# Mutating a nanobody against FliS

The target is the protein FliS from Bacillota: MSETSKSYLTDEERTALSNASGAELTLLLYNQLIKLAGLEKDYIAAKDNENAKNCSDQIVKLLDYFISSLDNQYDTAKDFERMYVYLKGRAIEAESMILGNDSFGASSILNEIIRHITSIRDTWSKVMAASA

The starting nanobody, numbered sequentially along the chain: QVQLQESGGGLVQAGGSLRLSCAASRSNNRILKMNWYRQPPGMQRELVATISSGGIINYADSVKGRFTISRDRARNTVYLQMNSLKPEDTGVYYCNAFAINLDTMDFDHYWGQGTQVTVSS

All structures and outcomes here are predictions, and real binding may behave differently.

## Arginine 30 to tryptophan

Changing arginine 30 to tryptophan in CDR1 sends computed binding sharply down. Arg30 hydrogen-bonds to the target's backbone at Leu17, Ser18 and Ala20 and rests against Leu25. With tryptophan, the model finds no reliable placement for the nanobody. Probably a rigid indole cannot replace a long, flexible side chain tipped with several hydrogen-bond donors.

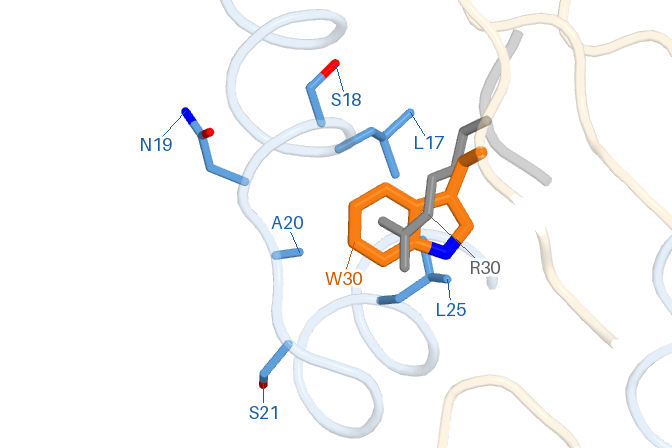
Arginine 30 to tryptophan beside target Leu17, Ser18, Ala20 and Leu25, with the old side chain gray, the new one orange and target residues blue. In every panel, a dashed line is a polar contact in that particular model; only those that persist from model to model count as bonds in the text.

## Leucine 32 to phenylalanine

Computed binding also goes down steeply with leucine 32 to phenylalanine. This CDR1 leucine nestles against the target's Leu25, Leu29 and Tyr65. The variant has no trustworthy docked structure to inspect, but since both side chains are hydrophobic, size or shape is the likely problem.

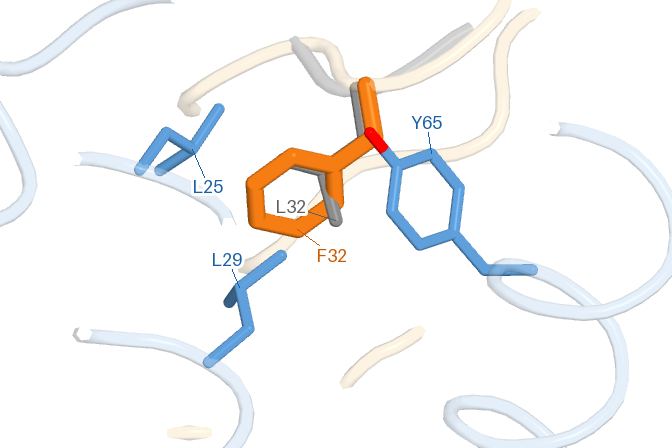
Leucine 32 to phenylalanine, with target Leu25, Leu29 and Tyr65.

## Serine 53 to alanine and phenylalanine 107 to isoleucine

With serine 53 to alanine and phenylalanine 107 to isoleucine together, computed binding goes down. CDR2 position 53 only grazes the target's Leu25 and Tyr65 either way. In CDR3, Phe107 lies against the target's Leu29, Gln32, Gln58, Lys61 and Leu62, whereas isoleucine retains the backbone hydrogen bonds but packs only against Leu62. The lost packing is a plausible cause, though the mutations are not separated.

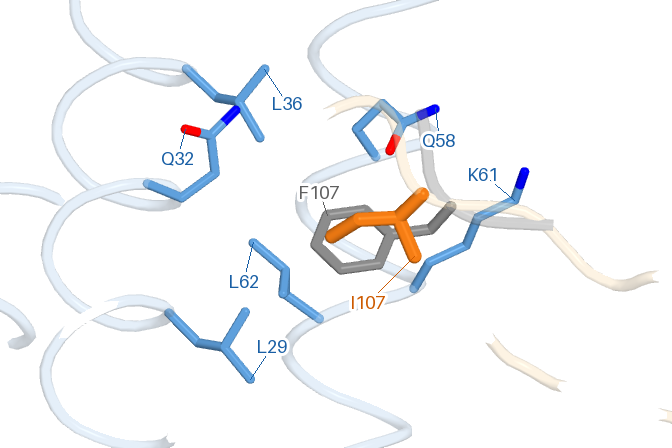
Phenylalanine 107 to isoleucine among target Leu29, Gln32, Gln58, Lys61 and Leu62.

## Aspartate 106 to leucine

Mutating aspartate 106 to leucine in CDR3 makes computed binding go up. The aspartate hardly reaches the target's Asn54 and Gln58, while leucine settles against Gln58, and the nanobody's Ile56 gains contact with target Ser69. An idle charge seems to have been traded for useful nonpolar surface. This variant becomes the baseline.

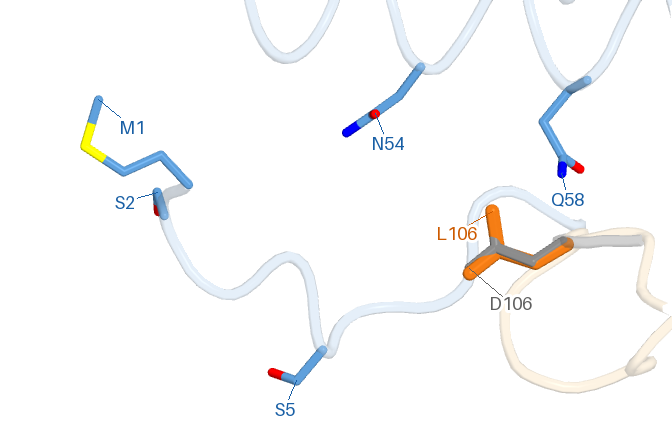
Aspartate 106 to leucine near target Asn54 and Gln58.

## Asparagine 101 to aspartate

Asparagine 101 to aspartate leaves computed binding about level. Neither residue at this CDR3 position makes lasting contact with FliS, which may be why the added charge matters little. The nanobody's Ile56 loses its contact with target Ser69 at no evident cost. The baseline keeps Asn101.

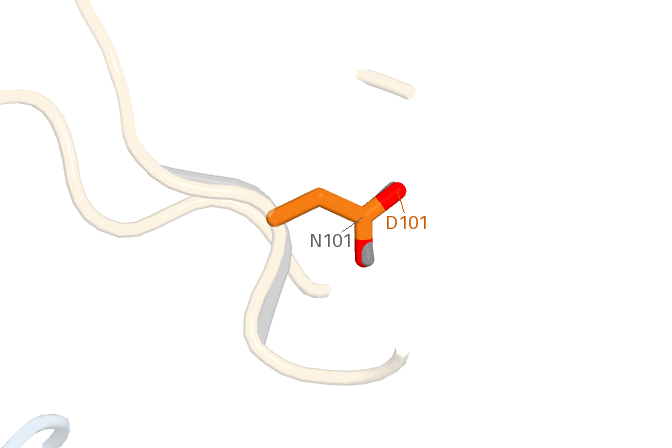
Asparagine 101 to aspartate, with no target residue near enough to draw.

## Phenylalanine 98 to tryptophan

For phenylalanine 98 to tryptophan in CDR3, computed binding goes down. Phe98 sits against the target's Lys61 and Tyr65; tryptophan leaves Lys61 and spreads over Asp64, Tyr65 and Ser68. Despite some new contacts nearby, the nanobody's Lys33 stops packing against Tyr65, and its Ile56 comes away from Ser69 and Asp71. The larger ring appears to unsettle the surrounding interface.

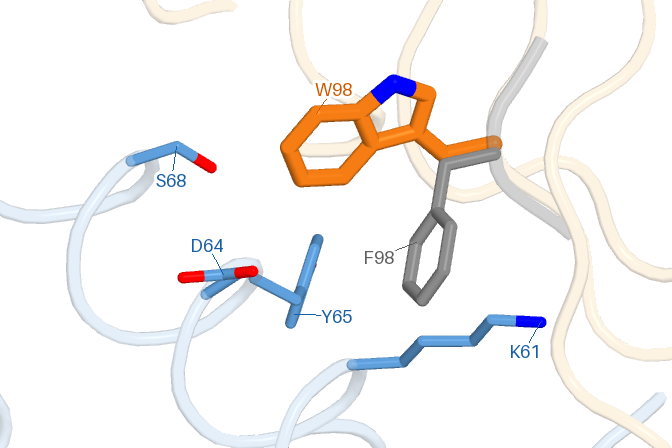
Phenylalanine 98 to tryptophan, with target Lys61, Asp64, Tyr65 and Ser68.

## Lysine 33 to glutamate and asparagine 58 to lysine

Pairing lysine 33 to glutamate with asparagine 58 to lysine, computed binding goes up. In CDR1, Glu33 keeps the lysine's contact with target Tyr65 and its hydrogen bond to Ser68, though it no longer packs against that serine. In CDR2, Asn58 only brushes Ser68, but Lys58 packs against it and hydrogen-bonds to the target backbone at Ile67, Ser68 and Leu70.

An ammonium group suits the exposed carbonyls at a helix end, so the lysine is an attractive explanation, but neither mutation is tested alone. Both enter the baseline.

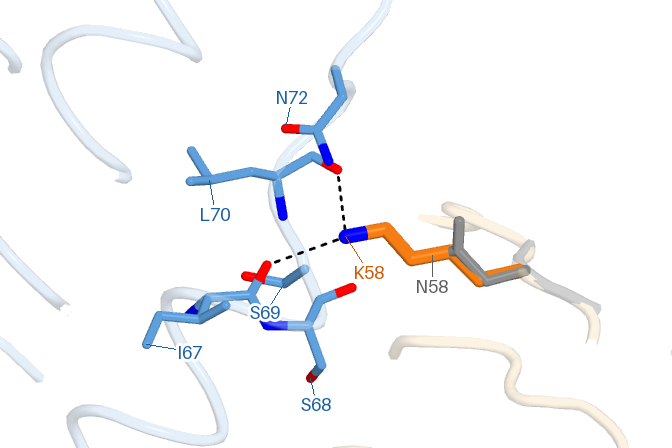
Asparagine 58 to lysine beside target Ile67, Ser68, Ser69 and Leu70.

## Isoleucine 56 to histidine and phenylalanine 107 to alanine

Computed binding goes down when isoleucine 56 to histidine accompanies phenylalanine 107 to alanine. In CDR2, His56 scarcely meets the target's Ser69 and Asp71, where isoleucine packs. Ala107 preserves the backbone hydrogen bonds but gives up the ring's packing against target Leu29, Gln32, Gln58 and Leu62. Either loss could be responsible, and a new backbone hydrogen bond from the nanobody's Met105 to Gln32 evidently does not compensate.

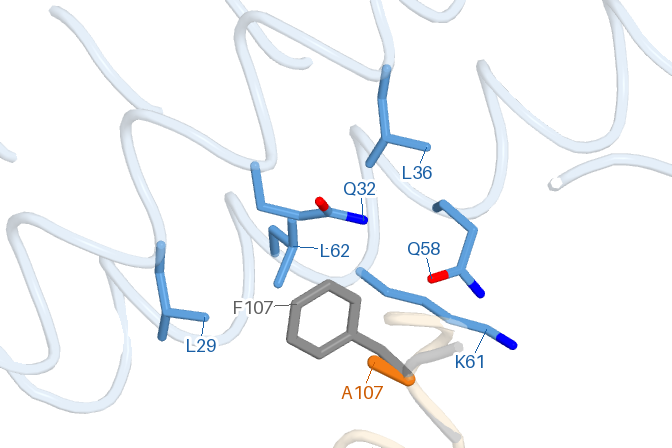
Phenylalanine 107 to alanine, with target Leu29, Gln32, Gln58 and Leu62.

## Serine 52 to threonine

Serine 52 to threonine in CDR2 has little effect on computed binding. The contact moves from the target's Ser69 to its Ser68, apparently an even exchange between two small hydroxyl-bearing side chains. Ser52 stays.

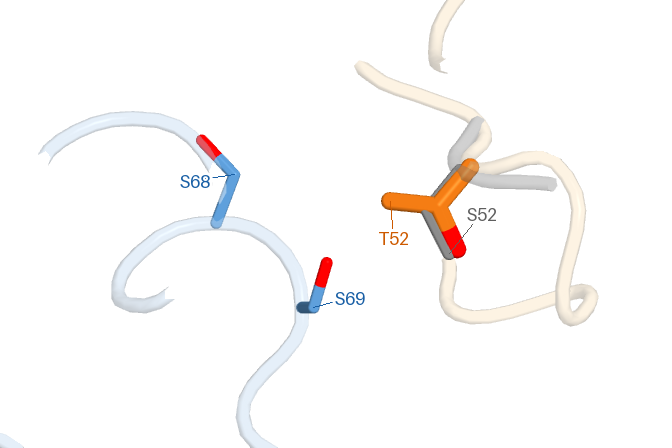
Serine 52 to threonine next to target Ser68 and Ser69.

## Phenylalanine 98 to tryptophan, with Glu33 and Lys58

On the baseline carrying Glu33 and Lys58, phenylalanine 98 to tryptophan takes computed binding a long way down. This time the indole touches the target's Lys61 and Asp64 and abandons Tyr65. The nanobody's Ser53 loses a hydrogen bond to Tyr65, and its Phe107 shifts from Leu29 and Gln32 toward Lys61 and Tyr65. In both backgrounds, the extra bulk seems to displace neighboring contacts.

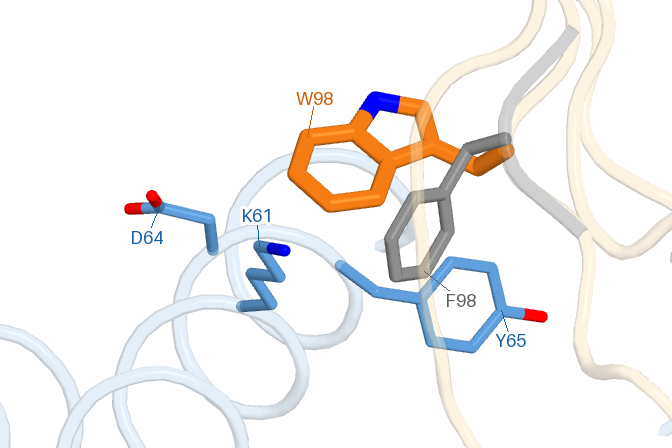
Phenylalanine 98 to tryptophan by target Lys61, Asp64 and Tyr65.

## Methionine 105 to glutamate

With methionine 105 to glutamate in CDR3, computed binding goes up. Methionine lies against the target's Leu9, Leu17 and Gln32. Glutamate packs against Tyr8 and Leu9, hydrogen-bonds to their backbone and forms a salt bridge with Lys35. Loop amides and a nearby positive charge are good partners for a carboxylate, and they probably outweigh the lost packing. Glu105 joins the baseline.

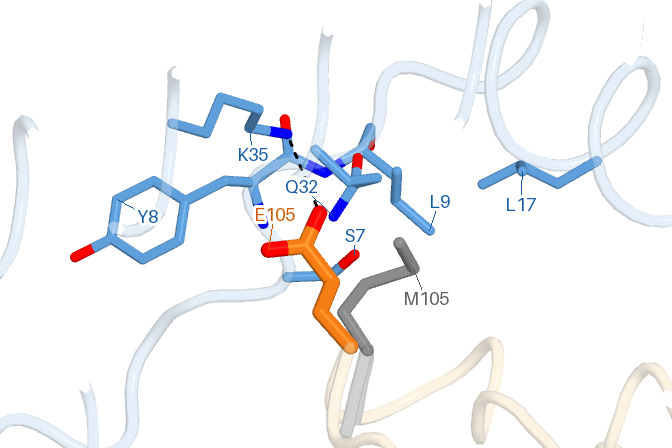
Methionine 105 to glutamate, with target Tyr8, Leu9, Leu17, Gln32 and Lys35.

## Leucine 102 to threonine

Changing leucine 102 to threonine brings computed binding down. This CDR3 leucine covers the target's Arg14, Leu17 and Ser18, and its backbone hydrogen-bonds to Arg14. Threonine retains only the Ser18 contact. The nanobody's Ile100 picks up Leu17 and its Glu105 reaches Ser7, but a short, polar side chain seems a poor cover for this helix face.

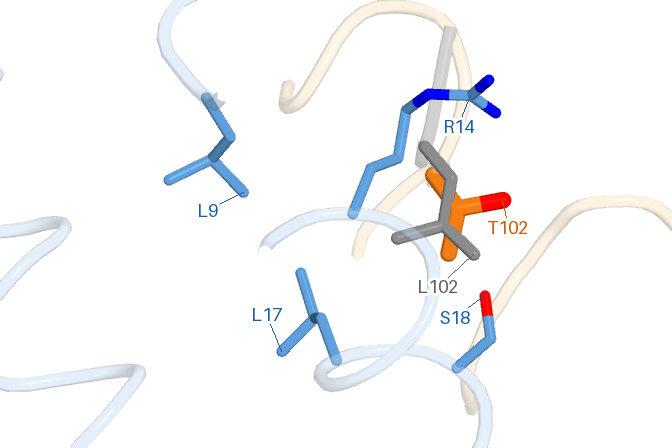
Leucine 102 to threonine against target Arg14, Leu17 and Ser18.

## Phenylalanine 107 to histidine

Computed binding goes down with phenylalanine 107 to histidine. The histidine hydrogen-bonds to the target's Gln32 and still touches Leu62, but no longer packs against Leu29 or Gln58. Elsewhere, the nanobody's Glu105 switches its salt bridge from Lys35 to Arg14, which its Asp103 releases. As the mutation stands alone, it strengthens the inference that this site prefers a large, nonpolar ring.

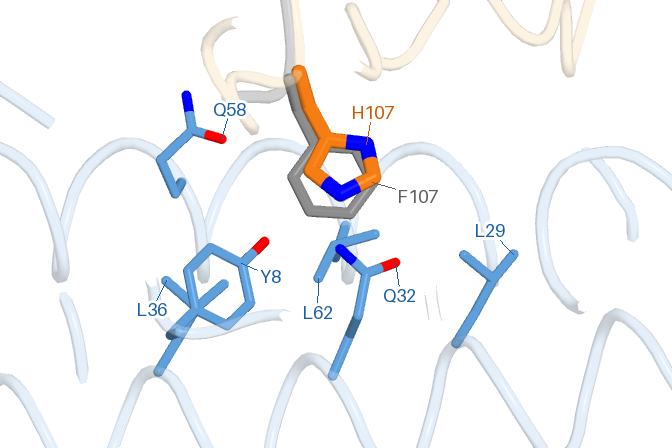
Phenylalanine 107 to histidine among target Leu29, Gln32, Gln58 and Leu62.

## Leucine 32 to isoleucine and phenylalanine 107 to aspartate

Combining leucine 32 to isoleucine with phenylalanine 107 to aspartate, computed binding goes down. Ile32 keeps the target's Leu25 and Tyr65 but misses Leu29. Asp107 hydrogen-bonds to Gln32 while losing all the ring's packing, so neither position now covers Leu29. The nanobody's Arg30 and Leu102 also lose hydrogen bonds, to Ser18 and Arg14 respectively. A charge beside leucines is probably costly, although the blame cannot be divided between the mutations.

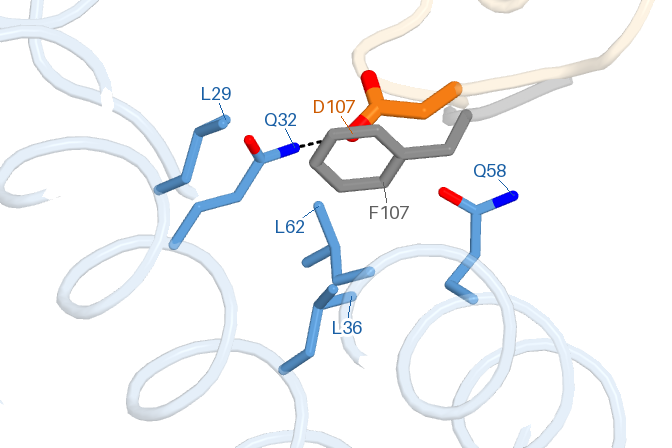
Phenylalanine 107 to aspartate, with target Leu29, Gln32, Gln58 and Leu62.

## Leucine 102 to phenylalanine

After leucine 102 to phenylalanine, computed binding holds roughly steady. The ring reproduces leucine's contacts with the target's Arg14, Leu17 and Ser18, including the backbone hydrogen bond. The nanobody's Glu105 again exchanges Lys35 for Arg14, so that particular pairing looks dispensable. Taken with threonine, this suggests that position 102 needs a sizeable hydrophobe of fairly free shape. Leu102 is retained.

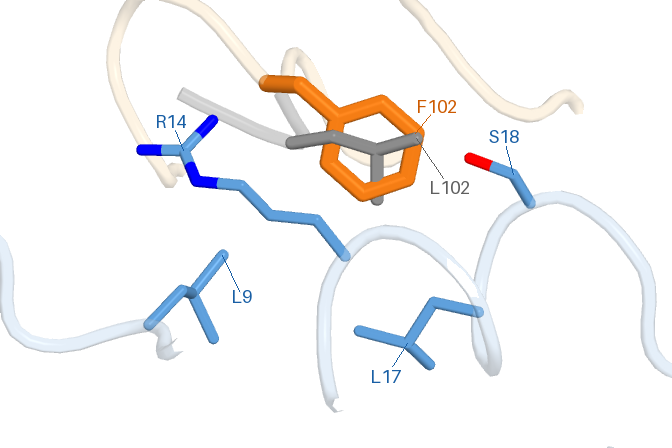
Phenylalanine replacing leucine 102 beside target Arg14, Leu17 and Ser18.

## Isoleucine 100 to threonine

Isoleucine 100 to threonine in CDR3 makes computed binding go down. Direct contacts explain little, since isoleucine only skims the target's Leu17 and Gln32, and threonine just Leu17. However, the nanobody's Leu102 loses its hydrogen bond to Arg14 and its packing against Leu17 and Ser18, while Leu106 and Phe107 find new contacts. Ile100 may help hold the loop in shape.

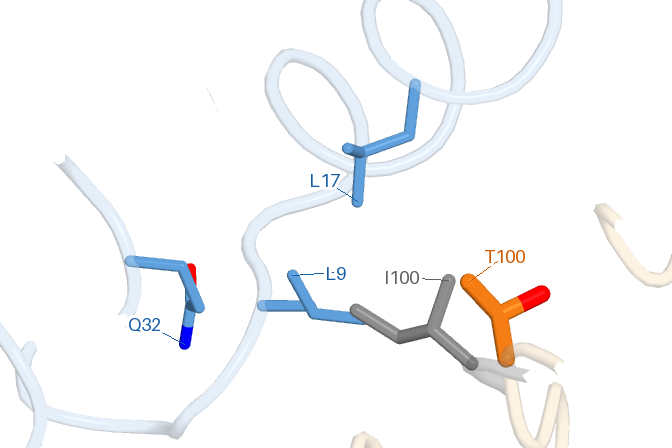
Isoleucine 100 to threonine near target Leu9, Leu17 and Gln32.

## The resulting nanobody

The best design carries lysine 33 to glutamate, asparagine 58 to lysine, methionine 105 to glutamate and aspartate 106 to leucine. Its computed binding is far above that of the start, and its interface is predicted with confidence.

Its sequence is: QVQLQESGGGLVQAGGSLRLSCAASRSNNRILEMNWYRQPPGMQRELVATISSGGIIKYADSVKGRFTISRDRARNTVYLQMNSLKPEDTGVYYCNAFAINLDTELFDHYWGQGTQVTVSS

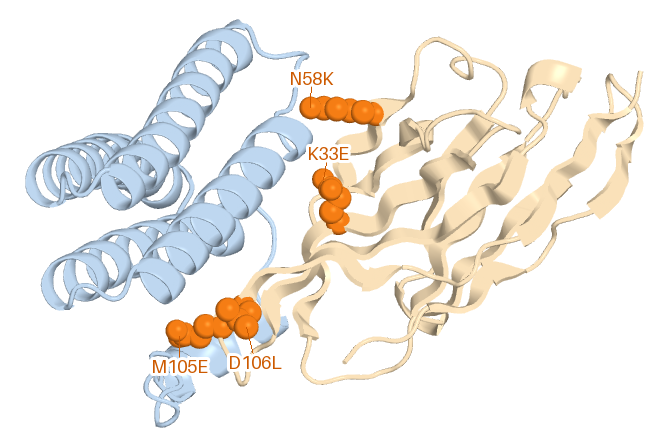
The final complex, with FliS pale blue, the nanobody pale orange and the side chains that differ from the start as orange spheres.

## What FliS wants from a binder

The predictions favor a closely fitted hydrophobic center: the nanobody's Leu32, Phe98 and Phe107 over the target's Leu25, Leu29, Leu62 and Tyr65. Beside it, they favor leucine or phenylalanine at nanobody position 102 against target Leu17, Ile100 in support, and Leu106 against Gln58. Ile56 supplies further packing against target Ser69 and Asp71.

Around that center, they favor charged side chains that reach the target's backbone: Arg30 at Leu17, Ser18 and Ala20, Glu105 at Tyr8 and Leu9, and Lys58 at Ile67, Ser68 and Leu70, the last tested only together with Glu33. The nanobody's Asp103 and Asp108 form modelled salt bridges with target Arg14 and Lys61, though neither is mutated.

Nanobody positions 52 and 101 appear to tolerate conservative changes. The predictions argue against tryptophan at 30 or 98, phenylalanine at 32, threonine at 100 or 102, and smaller or more polar replacements for Phe107.